Student: The target is a bacterial microcompartment domain-containing protein from a Poribacteria bacterium, and the binder is an 81-residue minibinder.

Target sequence: MPIRVEIINAPTEGTIRRLCRRMRFSDQREREEILSRRWGAVALIQGQVAEIFAAADRAEKAADVVIHEIVGACPQHVVVMAIFGDTAAVQAAVQAALEEGR

Starting design: SLSPRARRRLRKRLIKALRKKIRRLIRRLAKVEKEIRRRRAAAGGGPSEEEERKIERLERQEAKIARQLGRLFRRLMRLRA

Folding the sequences together gives this model.
């Protein structure tokens, strides 16, 4: 199953709030960071659990982004991660996430 | 006409070239974003009309590069499918 990617440039406040409703935060400070910052972009990456966790790690190492899992009823072992950052950072993170290996 | 192996090899070369172009555009976009942040920070709460125009030009450039990247990204995903 290939990794699916959607990139949302200049996401609306509504988009951010809807995404936040499906995230789990360890404290209020994490939630406030996502809601208060003006994000250049948000990318959604979707795929199988192992592949998406590895892709998210590559993305996080490649660019200055904040990554949160989007949780919910996912009946097919499908995981979605949201990648927040400046527009160029999100693009670089997505390119790293799509890297097939060395 | 090309053999199946030759077609796969060509597709891989096209993907590699496209990724290189995308990386160059990402670097340009990062520079523009950094310059916008620098100018907004320097202007504080009261940028002059001239400073506002400079920032607006940079924002238009940012949007143009982002649209170019969107087109290239969609092409990349098609080639990888």
């Amino acid at each position: 199953m290939p990794i699916r990617v959607e990139i949302i440039n200049a996401p609306t406040e509504g988009t951010i709030r809807r995404l936040c409703r499906r995230m789990r935060f360890s404290d209020q400070r994490e939630r406030e960071e996502i809601l208060s910052r003006r994000w250049g972009a948000v990318a959604l990456i979707q795929g199988q659990v192992a592949e998406i966790f590895a892709a998210a790690d590559r993305a996080e190492k490649a660019a200055d982004v904040v990554i949160h899992e989007i949780v919910g009823a996912c009946p097919q072992h499908v995981v979605v991660m949201a990648i927040f950052g400046d527009t160029a950072a999100v693009q670089a993170a997505v390119q790293a996430a799509l890297e097939e290996g060395r | 006409s090309l053999s199946p192996r030759a077609r796969r090899r060509l597709r891989k070369r096209l993907i590699k070239a496209l990724r290189k172009k995308i990386r160059r555009l990402i670097r340009r976009l990062a520079k523009v974003e950094k310059e916008i942040r620098r100018r907004r920070a320097a202007a504080g709460g009261g940028p002059s009309e001239e400073e506002e125009r400079k920032i607006e030009r940079l924002e238009r450039q940012e949007a143009k590069i982002a649209r170019q990247l969107g087109r290239l990204f969609r092409r990349l995903m098609r080639l990888r499918a």

How does this design sit?

Tutor: Its two helices lie against the target helix running through Thr87 to Leu98. From the binder's first helix, Ile22, Ile26 and Leu29 rest along it, Glu33 hydrogen-bonds to its beginning, and Arg37 pairs with target Asp86. From the second, Leu69 and Phe73 add nonpolar contacts, while Arg80 reaches the far end. All structures and outcomes here are computed rather than measured, so real binding may differ.

Student: What happens with R40E and F73P? Binder Arg40 is near the like charge of target Arg38, and Phe73 nestles against target Val5, Ile7, Val94 and Leu98.

Tutor: Computed binding goes down sharply, and no reliable complex emerges. Proline probably disrupts the second helix and leaves that hydrophobic patch uncovered, though its effect is not isolated.

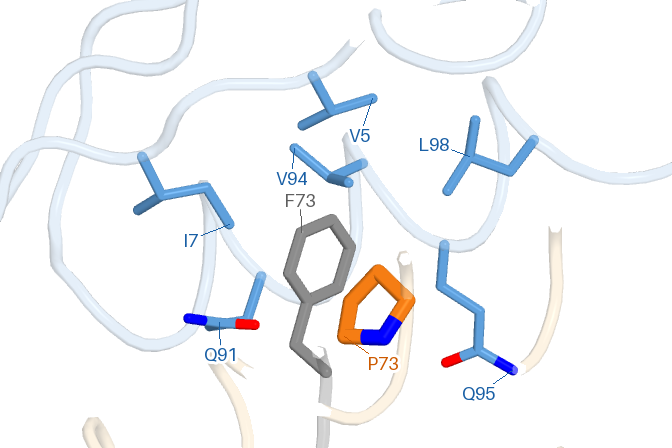
F73P beside target Val5, Ile7, Val94 and Leu98, with the old side chain gray, the new one orange and target residues blue. Throughout, dashed lines are the polar contacts of just the one model drawn; the discussion ignores those that don't recur across predictions.

Student: Suppose R40E comes with M77I instead? Binder Met77 only grazes target Ile3 and Leu98.

Tutor: That is predicted to impair binding. Glu40 finds no lasting partner. Ile77 meets target Val5 and Leu98, but binder Phe73 trades Val5 for target Gln91 and Gln95, and Ile26 loses target Ala88. The branched side chain may rearrange its neighbors' packing.

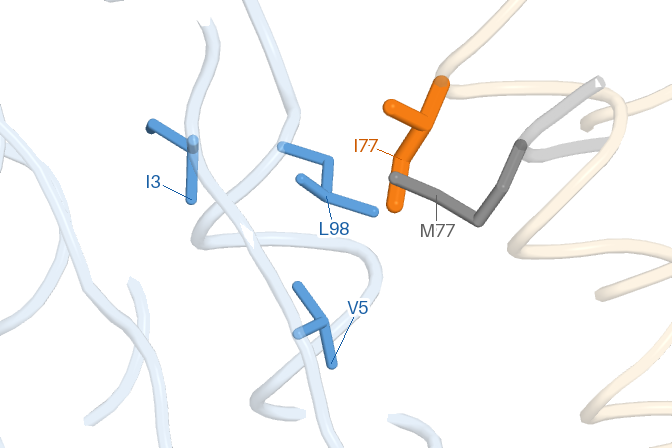
M77I with target Ile3, Val5 and Leu98.

Student: And I22H with R40Q? Binder Ile22 leans on target Gln95, and the charge near target Arg38 is removed.

Tutor: Affinity is expected to fall steeply. His22 keeps that contact and hydrogen-bonds to target Gln91, Gln40 holds nothing steadily, and binder Arg19 loses its bond to the target backbone. Position 22 may suit a nonpolar side chain better, even when a polar one finds a partner.

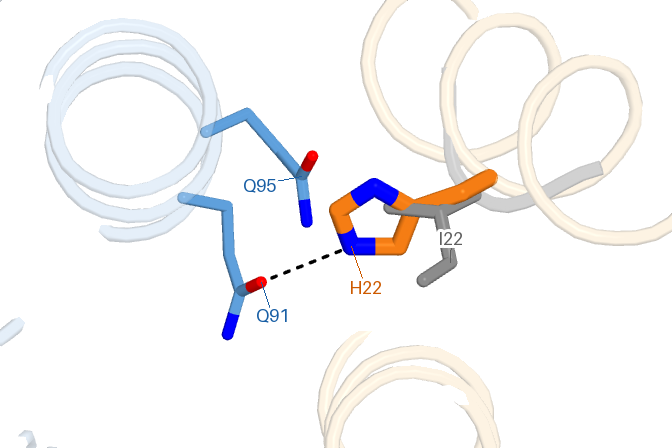
I22H next to target Gln91 and Gln95.

Student: What about R19N, E62M, F73Y and R80K? Both arginines bond to the backbone of target Leu98, and Arg80 also pairs with target Glu100. Glu62 skims target Thr87, and Phe73 covers the hydrophobic patch.

Tutor: Together they are expected to reduce affinity. Asn19 makes a backbone hydrogen bond with target Gln95, and Met62 hardly reaches Thr87. Tyr73 bonds to target Gln91 but leaves Val5, while Lys80 retains only the backbone bond. A hydroxyl may suit the patch poorly, but the four effects cannot be separated.

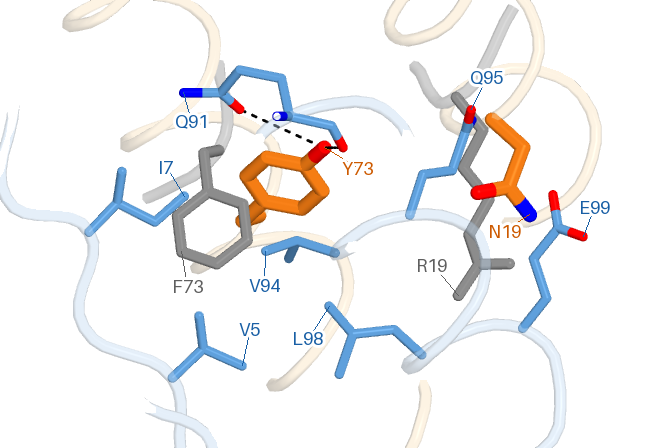
F73Y and R19N among target Val5, Ile7, Gln91, Gln95 and Leu98.

Student: How do A30I and E33K fare? Binder Ala30 brushes target Ala88. Glu33 sits against target Asp86 and hydrogen-bonds to target Thr87 and the backbone of Thr87 and Ala88.

Tutor: Computed binding drops a long way, with no dependable placement. The start of a helix exposes backbone NH groups, whose hydrogen bonds glutamate can accept and lysine cannot. That probably outweighs relieving the repulsion from Asp86, and Ile30 may add crowding.

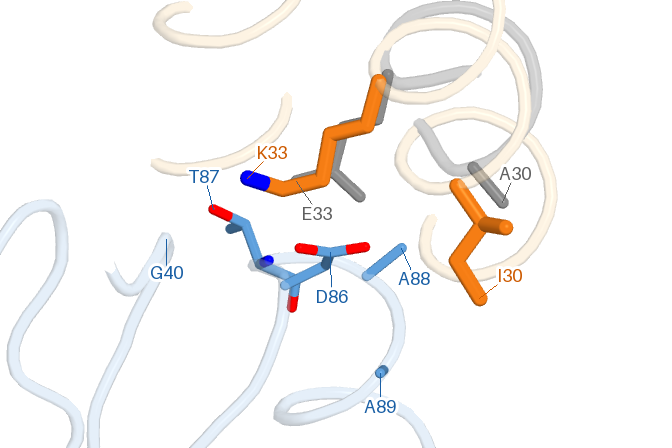
E33K and A30I overlaid on the earlier pose, by target Asp86, Thr87 and Ala88.

Student: And E33R at that same site, with A66T? Binder Ala66 scarcely reaches target Asn9.

Tutor: This candidate is also predicted to impair binding severely, and its position is uncertain. Arginine likewise cannot accept those bonds, which suggests that capping the target helix matters, although Thr66 could contribute.

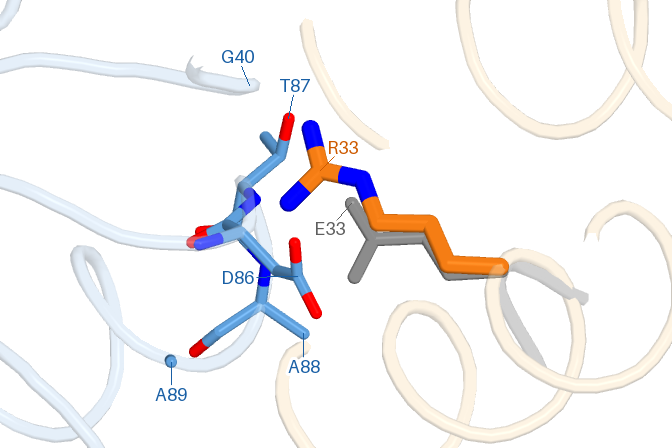
E33R overlaid on the earlier pose, near target Asp86, Thr87 and Ala88.

Student: What of A66L with R67A? Ala66 has only that faint contact, and binder Arg67 has no consistent one.

Tutor: Computed binding goes up, and this candidate replaces the starting design as the running best. Leu66 reaches target Asn9 and Thr87, although binder Phe73 loses target Ile7. Leucine plausibly fills space that alanine leaves empty. Ala67 stays off the target but could help indirectly.

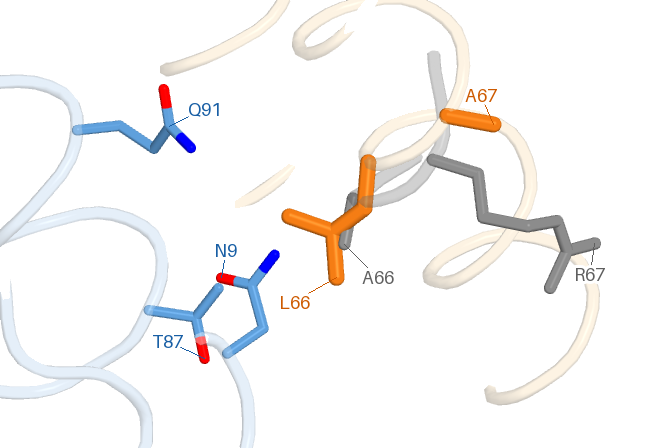
A66L and R67A with target Asn9, Thr87 and Gln91.

Student: From there, what do R19Q, L69E, L76F and R80E do? Arg19 now touches target Leu98 and Glu99, Leu69 rests on target Gln91, Leu76 grazes target Gln95 and Leu98, and Arg80 bonds to the target backbone at Leu98 and Arg102.

Tutor: They are expected to reduce affinity greatly. Phe76 meets Leu98, but Gln19 and Glu69 make only glancing contact, Glu80 disengages, and binder Met77 loses Leu98. One added ring apparently cannot make up for the lost packing and hydrogen bonds.

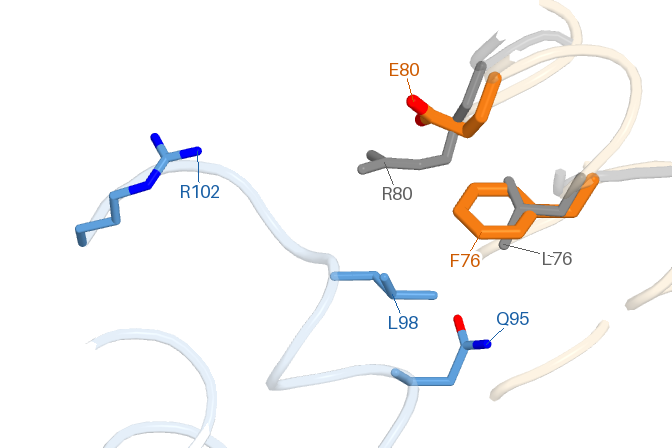
R80E and L76F near target Gln95, Leu98 and Arg102.

Student: Consider I22Y, L66M, L69A and R80Y. On the target, the old residues touch Gln95, Asn9 and Thr87, Gln91, and Leu98 and Arg102, respectively.

Tutor: Computed binding falls heavily, leaving no trustworthy arrangement to inspect. Tyr22 may be too bulky and Ala69 too small, but no single cause can be assigned.

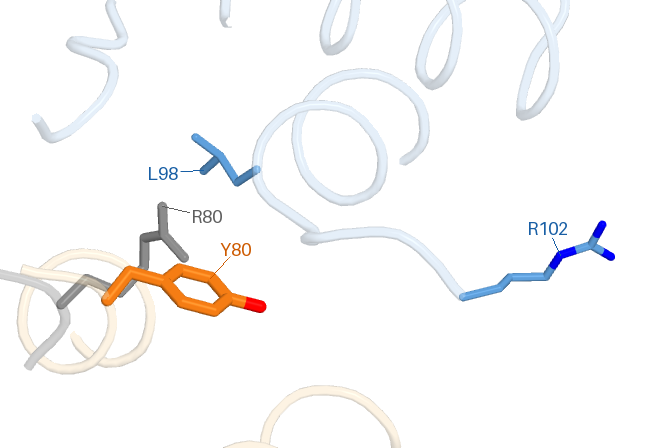
R80Y beside target Leu98 and Arg102.

Student: And L29Y with E62N? Binder Leu29 lies against target Thr87 and Ala88, while Glu62 just brushes Thr87.

Tutor: The pair is predicted to impair binding badly, and the binder has no clear placement. Those small target residues let the helices approach closely, perhaps leaving too little room for tyrosine.

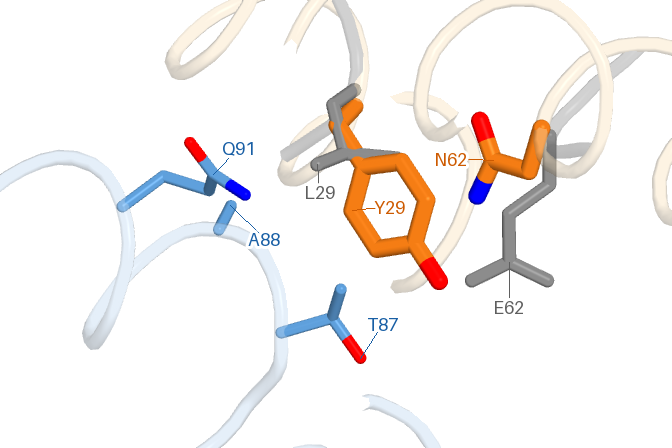
L29Y and E62N overlaid on the earlier pose, by target Thr87, Ala88 and Gln91.

Student: What about I22T and L29N, at the contacts with target Gln95 and with Thr87 and Ala88?

Tutor: A large drop in affinity is expected. Thr22 still touches Gln95, while Asn29 exchanges leucine's packing for a hydrogen bond to Thr87. That bond probably repays little of the lost nonpolar surface, since polar groups must give up water to form it.

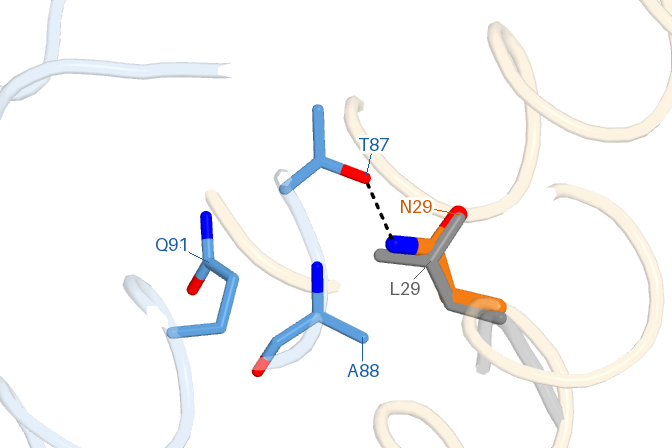
L29N with target Thr87, Ala88 and Gln91.

Student: How about I22V, I26T, L66W and L69Y? Binder Ile26 sits on target Ala88, Gln91 and Ala92, and the others cover target Gln95, Asn9, Thr87 and Gln91.

Tutor: Computed binding goes far down, with no convincing complex. Shrinking two side chains on one helix while enlarging two on the other may spoil the fit of the whole face.

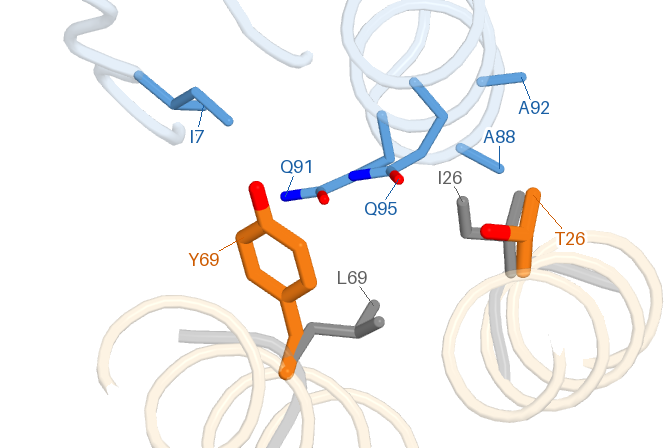
I26T and L69Y overlaid on the earlier pose, near target Ala88, Gln91 and Ala92.

Student: And I26Q with R80E, changing that same isoleucine and the arginine bonded to target Leu98 and Arg102?

Tutor: These are predicted to impair binding strongly, and the docking is unresolved. Glutamine presumably suits the target's two alanines poorly, and a glutamate side chain cannot donate hydrogen bonds to backbone carbonyls.

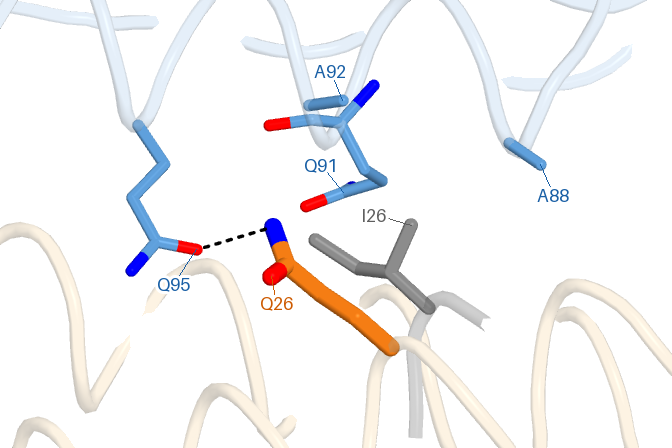
I26Q among target Ala88, Gln91, Ala92 and Gln95.

Student: What follows from R37N and R80Q? Binder Arg37 forms a salt bridge with target Asp86, and Arg80 has those backbone bonds.

Tutor: Computed binding goes down. Asn37 loses touch with the target, Gln80 keeps only the bond to Leu98, and binder Phe73 shifts from target Val5 and Leu98 to Ile7. The missing salt bridge is a plausible cause, though not an isolated one.

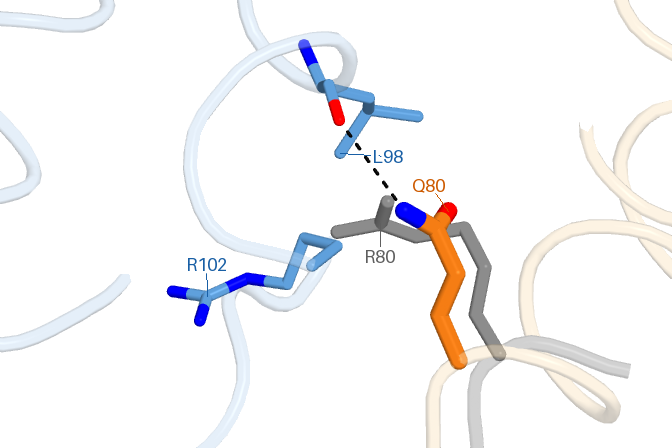
R80Q next to target Leu98 and Arg102.

Student: And E33H with M77V? Binder Glu33 caps the target helix, and Met77 rests on target Leu98.

Tutor: They are expected to reduce affinity markedly, and no settled pose appears. Histidine probably cannot reproduce the carboxylate's several hydrogen bonds, while valine is shorter than methionine and less suited to a helix.

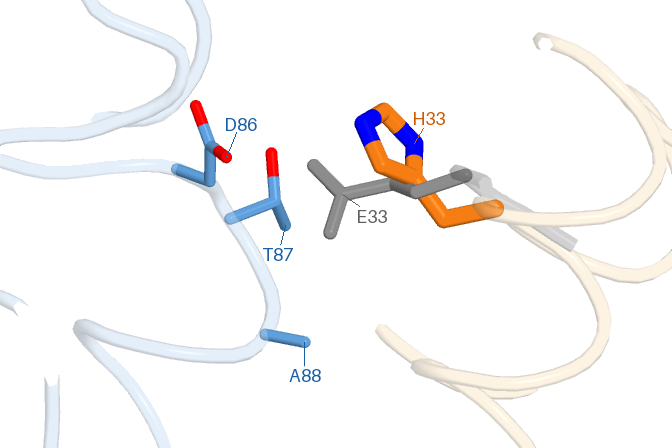
E33H by target Asp86, Thr87 and Ala88.

Student: What do R19N and V32I do? Binder Arg19 touches target Leu98 and Glu99, bonding to the former's backbone. Val32 has no regular target partner.

Tutor: They are expected to enhance affinity, and both enter the running best. Asn19 hydrogen-bonds with target Gln95, while Ile32 stays off the interface. Binder Phe73 gains target Ile7, Gln91 and Gln95 but loses Val5. Asparagine may let the helices settle differently, and its earlier setback may reflect the accompanying substitutions.

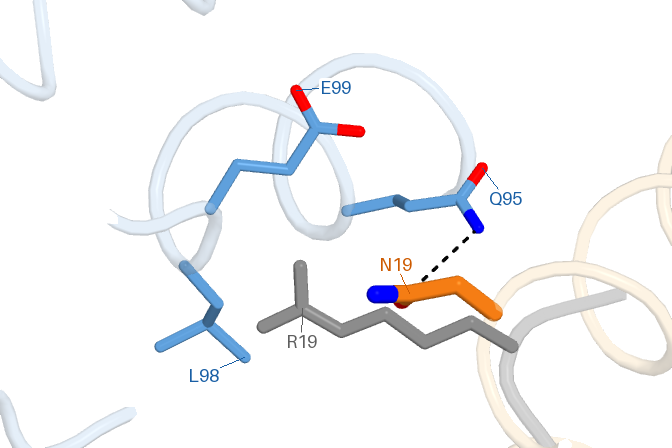
R19N with target Gln95, Leu98 and Glu99.

Student: And G46N, E52A, E62M and R80Q? Binder Gly46, in the loop, and Glu52 lack stable target contacts, and Glu62 skims target Thr87. Arg80 now bonds to target Leu98 and forms a salt bridge with Glu100.

Tutor: This candidate is predicted to improve binding, so all four are kept. Met62 settles against Thr87, and binder Leu66 gains target Gln91. Gln80 keeps the backbone bond and touches Glu100 without the salt bridge, while Asn46 and Ala52 remain unengaged. Fuller packing around Thr87 may explain the gain, perhaps aided by Leu66, which the earlier Met62 candidate lacks.

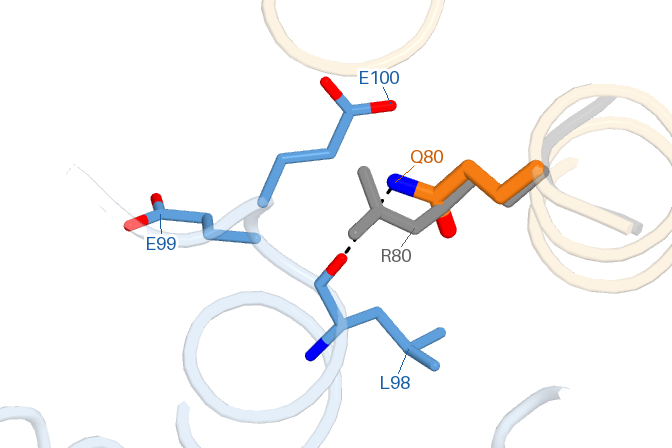
R80Q beside target Leu98, Glu99 and Glu100.

Student: Which design is best overall?

Tutor: That last one, with computed binding far above the start. It carries R19N, V32I, G46N, E52A, E62M, A66L, R67A and R80Q.

Final design: SLSPRARRRLRKRLIKALNKKIRRLIRRLAKIEKEIRRRRAAAGGNPSEEEARKIERLERQMAKILAQLGRLFRRLMRLQA

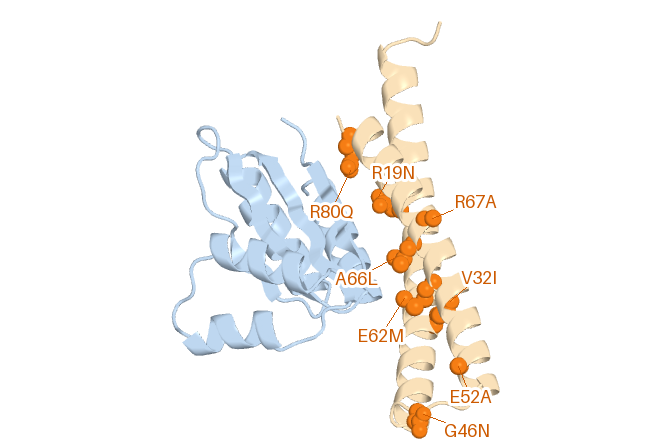
The whole final complex, with the target pale blue, the binder pale orange and side chains that differ from the start as orange spheres.

Student: So what does this target want from a binder?

Tutor: The predictions favor a nonpolar face fitted along the target helix, with polar anchors at both ends. On the binder, that means medium-sized aliphatic residues at 22, 26, 29, 66 and 69, methionine at 62, and phenylalanine at 73 over target Ile7, Val94 and Leu98. At one end, binder Glu33 caps the helix and Arg37 pairs with target Asp86. At the other, binder Asn19 engages target Gln95, and position 80 offers target Leu98 a hydrogen bond donor, which need not be charged.

The predictions disfavor candidates that replace Glu33, put glutamate at 80 or proline at 73, or bring polar or bulky aromatic side chains into the aliphatic positions. Because every candidate combines substitutions, each preference remains an inference.